# Side-chain swaps in a minibinder against an archaeal CBS domain-containing protein

The target, a CBS domain-containing protein from a Candidatus Bathyarchaeota archaeon, has the sequence MEIRKIMVKKVKTVPMDTSVQKAVKIMNKNRINCLVVTYDERIAGIITERDLLERVLEKGKDPKETAVSEIMTRQVLVGKPTMELVEASKFMFEKKVKKLPIMEKNRLVGIVTLTDIARATCVDEETMKLIKQLSNMHTV

The starting design, a 72-residue minibinder, has the sequence QKEDEVAFNDDDFFIIVYYAIKVNEVFGGNKEKGSRRFREFERFMRKVKRKNRDTSATEIMKRFEELVKKKQ

The predicted pose of the binder on its target:
């Protein structure tokens, strides 16, 4: 089964100089928990709800005066939609990648997490119930 | 019980989810064996984290896999 089949296709981008406040409005409007940050049409980073909590709110930063580039995660590895699910999970584990943007012909087409892969591959309801309980405390 | 009150951080959760995927692959979808192994890992991880919260989740997974290999 390929990543394309289970990837989250509702993924949005913002330029590096976008304010955190504007980024949050985009995330809320689209009901998404992360944004891909771009520079010159290339992926420059990722921001998540966890980043907003830890790097903006906890630090007391002003969302209107803070650019997403100041708080984003810069180390962004990408996958292809043709990757097999288990192959992708191994890659994410080995590279310590929590969110994997999916690129096709220089176009961002989706994003995937280990939880998304687990949901698609793990048939055991008890295991998935535990993962769901734990994920309520984490959005990685 | 209070034993289940160990707070897992994001790195812990990442490894727990990865281990679930790995177990499902290893047992070829054998639900009972996969579920049992995953629950054993989750309990082991809680035990280690209770003694030392700073222990790396990757290291805990490696230790668990070593213990499993020694099992006869």
């Amino acid at each position: 089964m390929e990543i394309r089949k289970i990837m989250v296709k509702k993924v949005k981008t913002v330029p590096m100089d976008t304010s955190v406040q504007k980024a949050v409005k985009i995330m809320n409007k689209n009901r998404i928990n992360c944004l891909v940050v771009t520079y010159d049409e290339r992926i420059a980073g990722i921001i998540t709800e966890r980043d907003l909590l830890e790097r903006v709110l906890e630090k007391g930063k002003d969302p209107k005066e803070t650019a997403v580039s100041e708080i984003m995660t810069r180390q962004v590895l990408v996958g292809k939609p043709t990757m097999e699910l288990v192959e992708a999970s191994k890659f994410m584990f080995e590279k310590k990648v929590k969110k994997l943007p999916i690129m096709e012909k220089n176009r961002l087409v989706g994003i995937v997490t280990l939880t998304d892969i687990a949901r698609a591959t793990c048939v055991d309801e008890e295991t998935m119930k535990l993962i769901k309980q734990l994920s309520n405390m984490h959005t990685v | 019980q209070k034993e289940d009150e160990v707070a897992f951080n994001d790195d812990d959760f990442f490894i727990i989810v990865y281990y679930a995927i790995k177990v499902n692959e290893v047992f070829g979808g054998n639900k009972e064996k996969g579920s049992r192994r995953f629950r054993e890992f989750e309990r082991f991880m809680r035990k280690v984290k209770r003694k030392n919260r700073d222990t790396s989740a990757t290291e805990i997974m490696k230790r668990f896999e070593e213990l499993v290999k020694k099992k006869q």

The site is largely helical. It includes the target's hydrophobic Phe93, Leu114, Leu130 and Leu134, a loop carrying Lys96 and Lys98, and a stretch from Thr121 to Glu126 that offers backbone groups and acidic side chains. The binder's first helix makes most of the contacts, with support from the other two. All structures and outcomes described here are computed, not measured. Each variant changes the binder alone and is compared with the current lead, the best design up to that point.

## The central face of the first helix

Carrying tyrosine in place of Phe14, alanine in place of Ile21 and arginine in place of Asn24, the binder is predicted to interact more strongly than the starting design. Tyr14 keeps the old ring's contacts, adds the target's Met92, and hydrogen-bonds to the backbone of Lys96 and Val97, plausibly through its hydroxyl. Ala21 gives up the target patch around Leu114 for Leu85 and Val86, while Arg24 bonds to the backbone of Ala120 instead of Thr121. All three swaps are carried forward, and their shares of the gain cannot be separated.

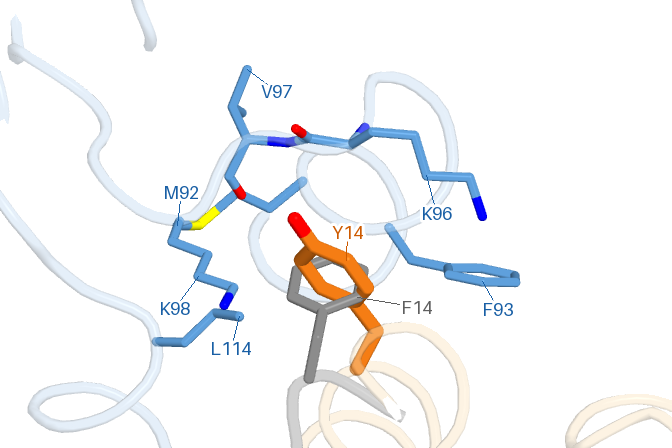
Tyrosine in place of Phe14 beside the target's Met92, Phe93 and Lys96, with the old side chain gray, the new one orange and target residues blue. These views use one predicted model apiece and draw its polar contacts as dashes; the text follows the consensus of the predictions, so the two can differ.

If tyrosine is put in place of Glu5, valine in place of Phe13 and proline in place of Lys22, predicted binding falls sharply, and no reliable complex emerges. Valine may be too short to reach the target's Leu114 as Phe13 does, and proline, lacking a backbone NH, may disrupt the first helix.

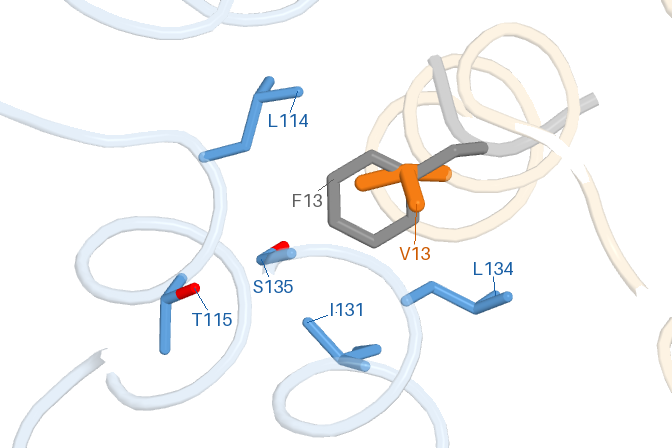
Valine in place of Phe13, with the target's Leu114, Ile131 and Ser135.

Introduced into the current lead, leucine in place of Phe8, valine in place of Ile15 and leucine in place of Val17 produce a large predicted loss, leaving the binder's position uncertain. In the lead, these residues meet the target's Leu134, Phe93 and the Leu114 patch, respectively. All remain hydrophobic, which suggests that shape matters too.

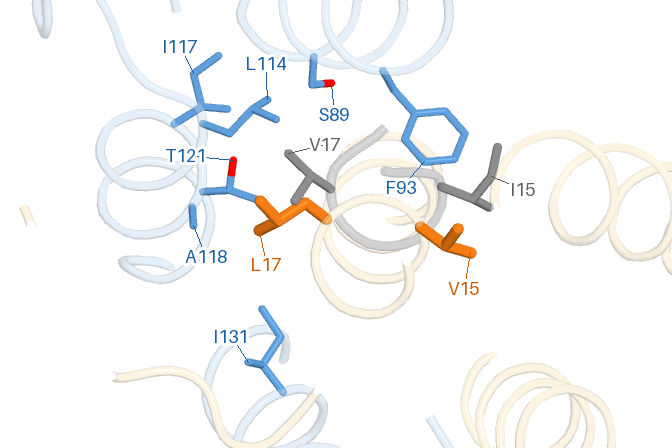
Leucine in place of Val17 and valine in place of Ile15, with the target's Phe93, Leu114 and Ile117.

With threonine in place of Asp11, asparagine in place of Val17 and isoleucine in place of Glu25, the modelled interaction is far weaker and no dependable pose is found. Threonine cannot keep the salt bridge to the target's Lys96, and asparagine would put a polar amide against its nonpolar Leu114, Ile117 and Ala118.

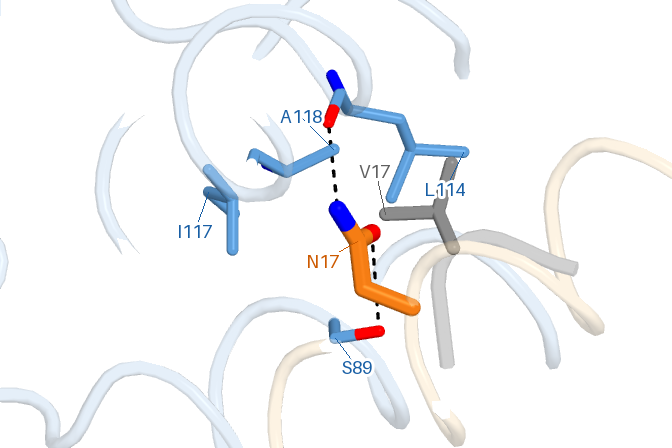
Asparagine in place of Val17, with the target's Leu114, Ile117 and Ala118.

If the binder takes alanine in place of Phe13, glutamine in place of Ala20 and isoleucine in place of Glu25, binding is expected to drop steeply. Gln20 gains hydrogen bonds to the target's Ala118 and Thr121, and Ile25 still meets Val86. Ala13, however, trades the target's Leu114 and Ser135 for Leu134 alone, and Tyr14 loses its bond to Val97. The new polar contacts apparently fail to make up for these losses.

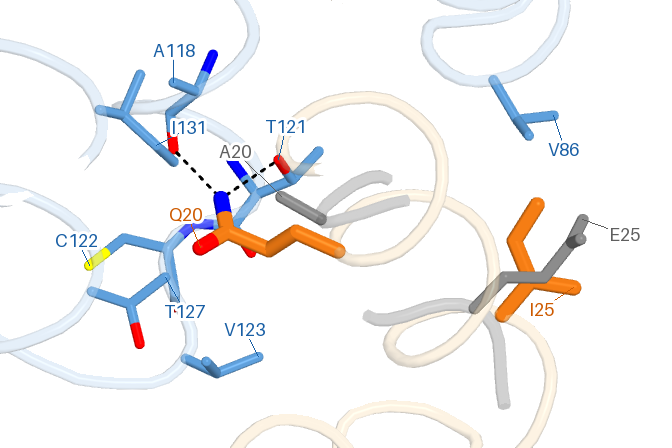
Glutamine in place of Ala20 and isoleucine in place of Glu25, with the target's Val86, Ala118 and Thr121.

## The flanks of the first and second helices

Tyrosine in place of Ile15, isoleucine in place of Phe38 and proline in place of Arg46 produce a large loss in predicted binding, with no credible docking. Ile15 normally rests on the target's Phe93, and Phe38 covers Thr127 and Ile131, a span isoleucine may not match. Arg46 has no stable target contact, but proline there could distort the second helix.

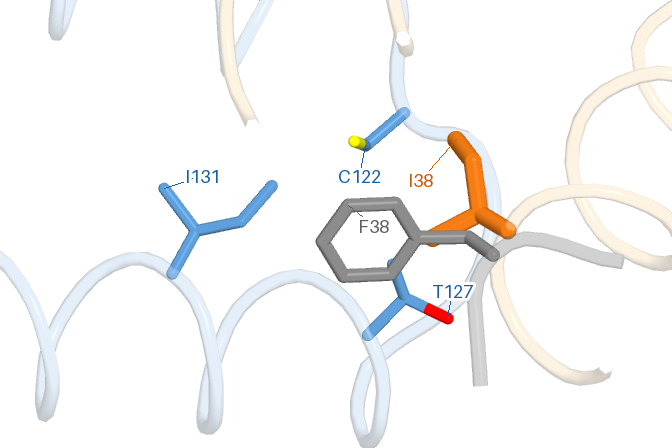
Isoleucine in place of Phe38, with the target's Cys122, Thr127 and Ile131.

Carrying isoleucine in place of Val17, valine in place of Lys31 and tryptophan in place of Phe38, the binder is predicted to interact far more weakly and cannot be placed with confidence. Positions 17 and 38 already lie against the target, so larger side chains may crowd it, while valine may fall short of the target's Val123, which Lys31 reaches.

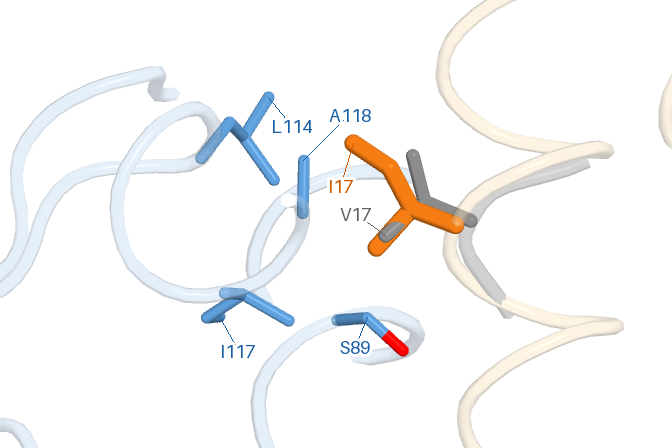
Isoleucine in place of Val17, with the target's Leu114, Ile117 and Ala118.

If tyrosines stand in place of Phe13 and Ile15, and tryptophan in place of Ser35, computed binding goes down markedly and the pose is unresolved. Tyr13 would bring a hydroxyl toward the target's Leu114, and Tyr15 extra bulk to Phe93. Tryptophan would replace the small side chain that hydrogen-bonds to the target's Asp124.

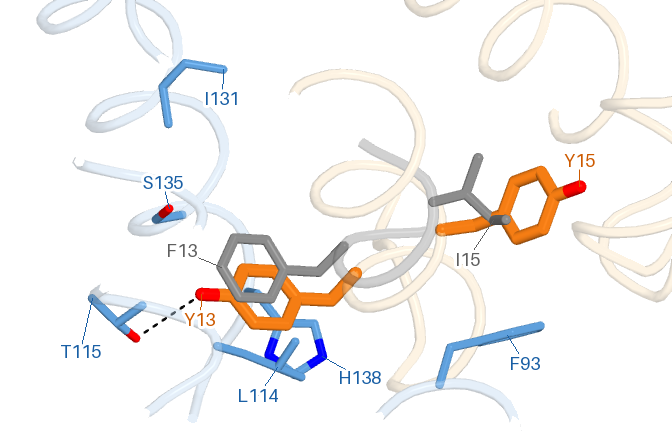
Tyrosines in place of Phe13 and Ile15, with the target's Phe93, Leu114 and Ser135.

## The hydrophobic face and its rim

Introduced into the current lead, leucine in place of Phe13, leucine in place of Ala20 and isoleucine in place of Thr58 produce a predicted gain. Leu13 keeps the target's Leu114 and Ser135 and adds Ile131 and Leu134. Leu20 reaches the target's Val123 and Thr127, and Ile58, on the third helix, settles against Phe93, which threonine only grazes. Fuller nonpolar packing probably explains the result, and all three swaps are retained.

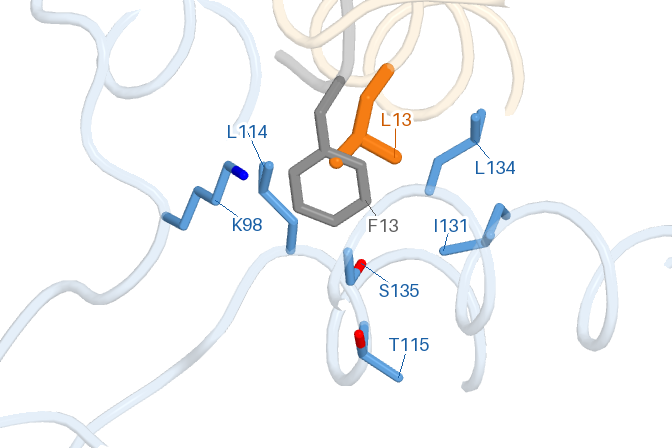
Leucine in place of Phe13, with the target's Leu114, Ile131, Leu134 and Ser135.

With tryptophan in place of Phe8, leucine in place of Asp11 and phenylalanine in place of Tyr18, the modelled interaction is weaker than the current lead's. Both rings keep their predecessors' partners. Leu11 touches the target's Lys96 but cannot pair with its charge, and the binder's Arg39 loses its salt bridge to Glu126, so the cost may be electrostatic.

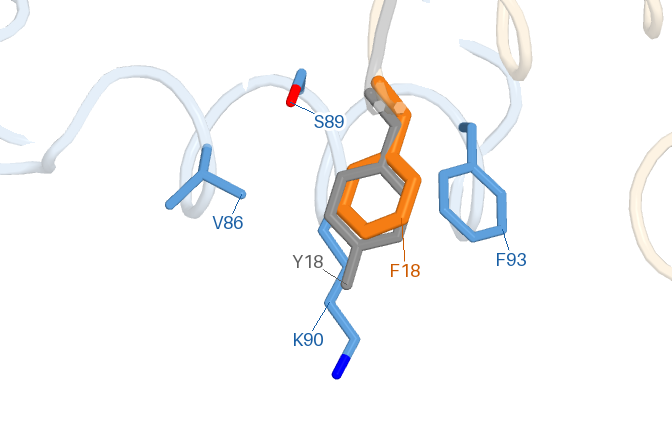
Phenylalanine in place of Tyr18, with the target's Val86, Ser89 and Lys90.

If tryptophans are put in place of Asp11 and Ile15, and threonine in place of Leu20, predicted binding drops heavily and no trustworthy complex forms. The charge facing the target's Lys96 is removed, two bulky rings may crowd the area around Phe93, and threonine offers Val123 and Thr127 less nonpolar surface.

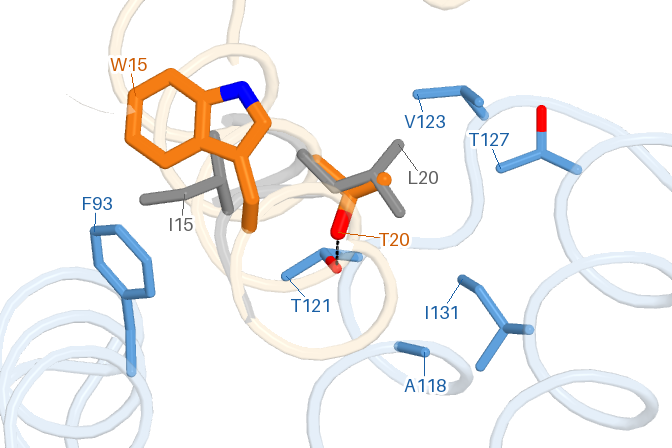
Threonine in place of Leu20 and tryptophan in place of Ile15, with the target's Phe93, Val123 and Thr127.

Tryptophan in place of Phe8, tyrosine in place of Asp10 and proline in place of Ser35 produce a loss in computed binding. Trp8 extends to the target's Met137, but Tyr10 merely lies against Lys98, where aspartate forms a salt bridge. Pro35 drops the hydrogen bond to the target's Asp124, and Arg39 again parts from Glu126. The lost polar pairings seem to outweigh the added packing.

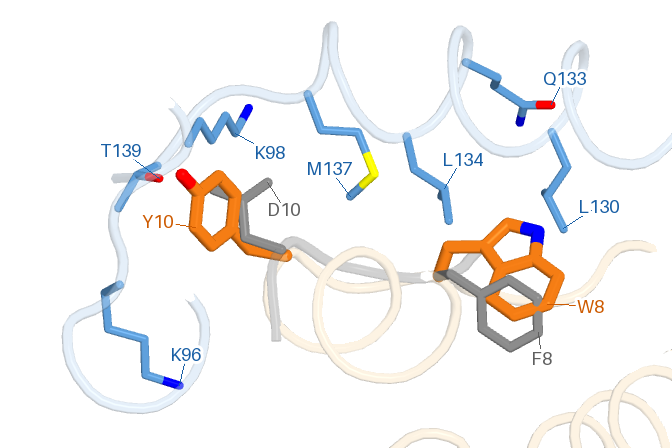
Tryptophan in place of Phe8 and tyrosine in place of Asp10, with the target's Lys98, Leu134 and Met137.

Carrying asparagine in place of Leu13, methionine in place of Leu20 and phenylalanine in place of Arg46, the binder is expected to hold the target far less well. Asn13 keeps only the target's Leu134, and the binder's Phe8 and Ile16 lose nearby contacts, suggesting that this hydrophobic cluster loosens. Met20 trades the target's Val123 for Ala118 and Thr121, while Phe46 finds no lasting partner.

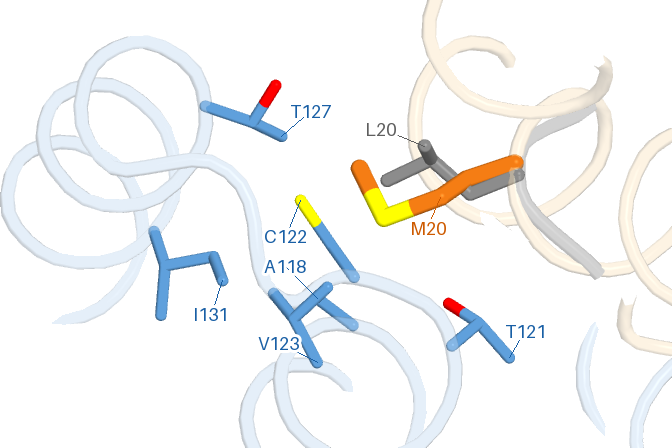
Methionine in place of Leu20, with the target's Ala118, Thr121 and Thr127.

If the binder takes tryptophan in place of Val17, glutamate in place of Leu20 and proline in place of Arg39, modelled binding falls greatly, without a reliable pose. Tryptophan probably overfills the space at the target's Leu114 and Ile117, and glutamate brings charge toward Val123. Proline forfeits the salt bridges to the target's Asp124 and Glu126.

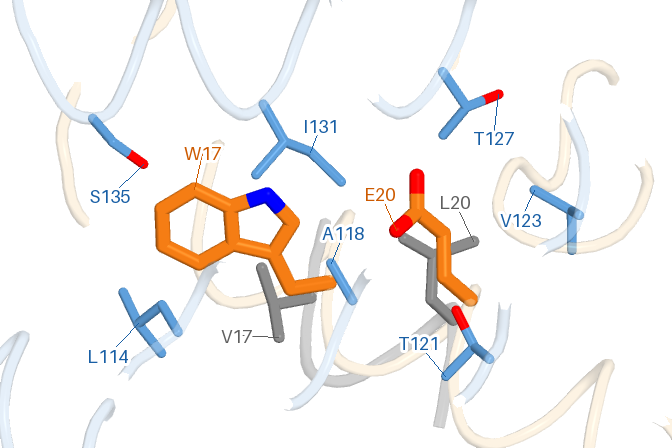
Tryptophan in place of Val17 and glutamate in place of Leu20, laid onto the current lead's pose, with the target's Leu114, Val123 and Thr127.

## The target's loops and their neighbours

Introduced into the current lead, glutamate in place of Asp10, asparagine in place of Gly34 and threonine in place of Val48 produce a gain in predicted binding. The longer Glu10 keeps the salt bridge to the target's Lys98 and also lies along it. Asn34 hydrogen-bonds to the backbone of the target's Thr121 and Cys122, where glycine has no side chain to offer. Position 48 has no stable target contact before or after. The other two swaps are the likelier contributors, but all three are kept.

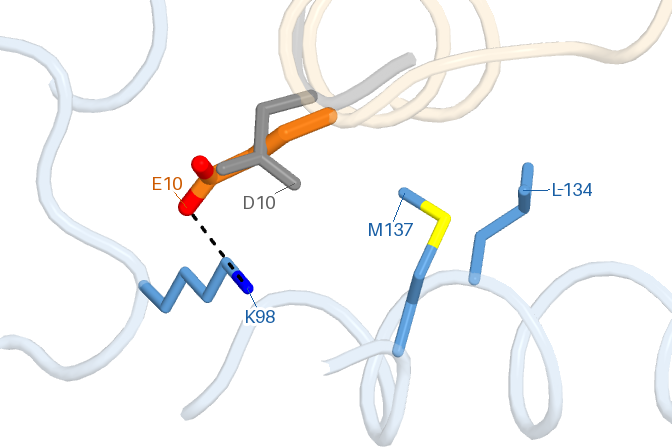
Glutamate in place of Asp10, with the target's Lys98, Leu134 and Met137.

With phenylalanine in place of Tyr18, aspartate in place of Arg24 and alanine in place of Asn34, the computed interaction is weaker. Phe18 again keeps the same partners. Asp24 bonds to the backbone of the target's Cys122 instead of Ala120, Ala34 loses asparagine's hydrogen bonds, and the binder's Lys31 leaves Val123 and Asp124. A looser hold on this loop is the probable cause.

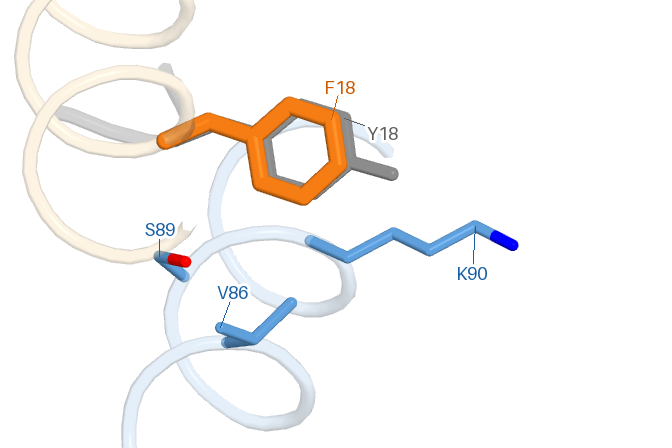
Phenylalanine in place of Tyr18, with the target's Val86, Ser89 and Lys90.

If phenylalanine is put in place of Tyr14, and alanines in place of Ile15 and Leu20, binding is predicted to go down. Phe14 keeps the ring's packing but loses the hydrogen bond to the backbone of the target's Lys96. The alanines still touch the target's Phe93 and Thr121, presumably over less area, and Asn34 loses its bond to Cys122. The result is consistent with a useful hydroxyl but does not isolate it.

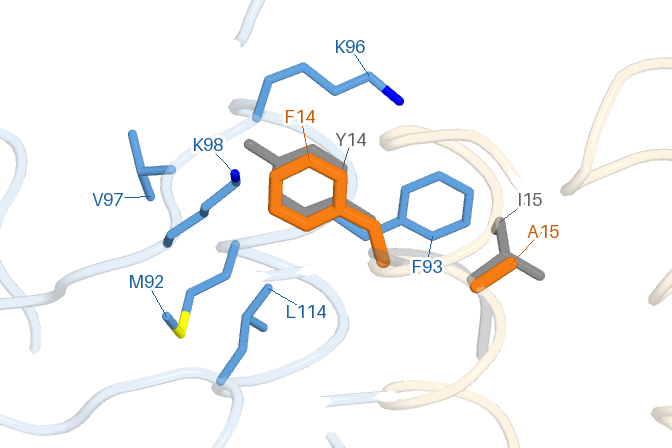
Phenylalanine in place of Tyr14 and alanine in place of Ile15, with the target's Phe93, Lys96 and Val97.

## The two ends of the hydrophobic face

Tyrosine in place of Phe8, lysine in place of Ala21 and valine in place of Phe38 produce a large predicted loss, and the binder's placement becomes uncertain. Lysine would push a long, charged side chain toward the target's Leu85 and Val86. Tyr8 adds polarity beside the target's Leu130 and Leu134, and valine may leave Thr127 and Leu130 poorly covered.

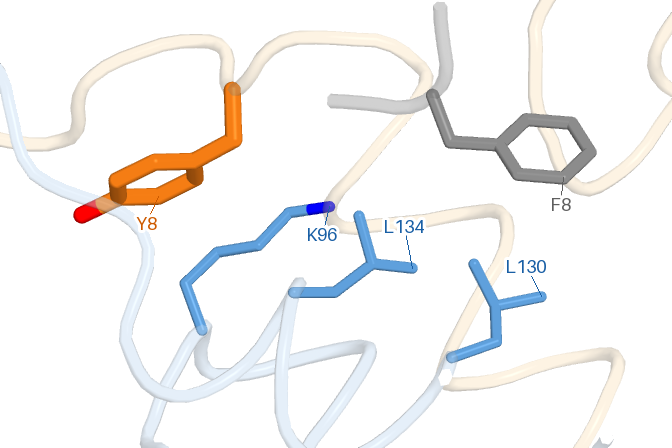
Tyrosine in place of Phe8, laid onto the current lead's pose, with the target's Leu130 and Leu134.

Carrying valines in place of Leu13 and Ile15, and methionine in place of Ala21, the binder is predicted to interact more weakly than the current lead. Met21 adds the target's Ile117 and Thr121, and Val15 still meets Phe93. Val13, however, loses the target's Leu114 and Ile131, and Phe8 slips off Leu130, so thinner packing there may be responsible.

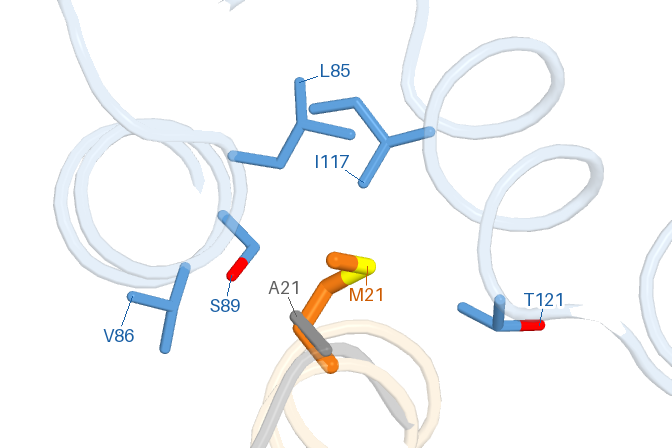
Methionine in place of Ala21, with the target's Leu85, Val86, Ile117 and Thr121.

## What the target asks of a binder

The best design overall carries Glu10, Leu13, Tyr14, Leu20, Ala21, Arg24, Asn34, Thr48 and Ile58. Its interface is modelled with confidence, and it is predicted to bind far better than the starting design.

Its sequence is QKEDEVAFNEDDLYIIVYYLAKVREVFGGNKEKNSRRFREFERFMRKTKRKNRDTSAIEIMKRFEELVKKKQ

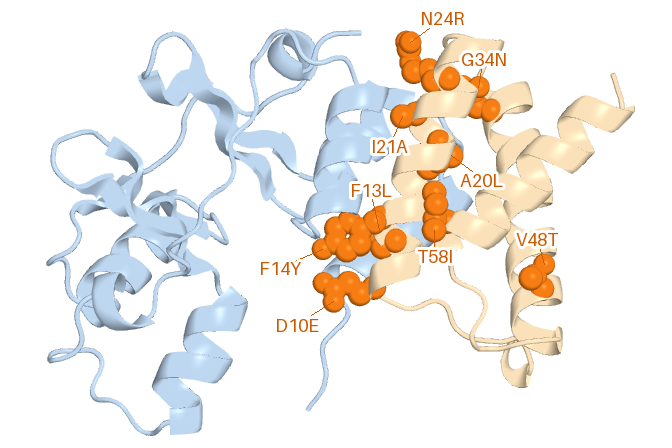
The whole final complex, with the target pale blue, the binder pale orange and side chains that differ from the start as orange spheres.

Because swaps always come in groups, preferences at single positions remain inferences. The predictions favor a closely fitted hydrophobic face on the binder's first helix: leucine at 13 between the target's Leu114 and Leu134, valine at 17 against Ile117, leucine at 20 near Thr121, and alanine at 21 facing Leu85 and Val86. Tyrosine at 14 combines packing with a hydrogen bond to the target's Lys96 backbone. Isoleucines at 15 and 58 meet the target's Phe93, and phenylalanines at 8 and 38 cover Leu130.

Around this core, the predictions favor acidic side chains at binder positions 10 and 11 for the target's Lys98 and Lys96, and arginine at 39 for Asp124 and Glu126. Arginine at 24 and asparagine at 34 suit the target's backbone from Ala120 to Cys122. The predictions disfavor proline in the binder's helices, short or polar side chains at 13, replacement of Val17 or Phe38, charge at 20 or 21, and bulky rings at the expense of salt bridges.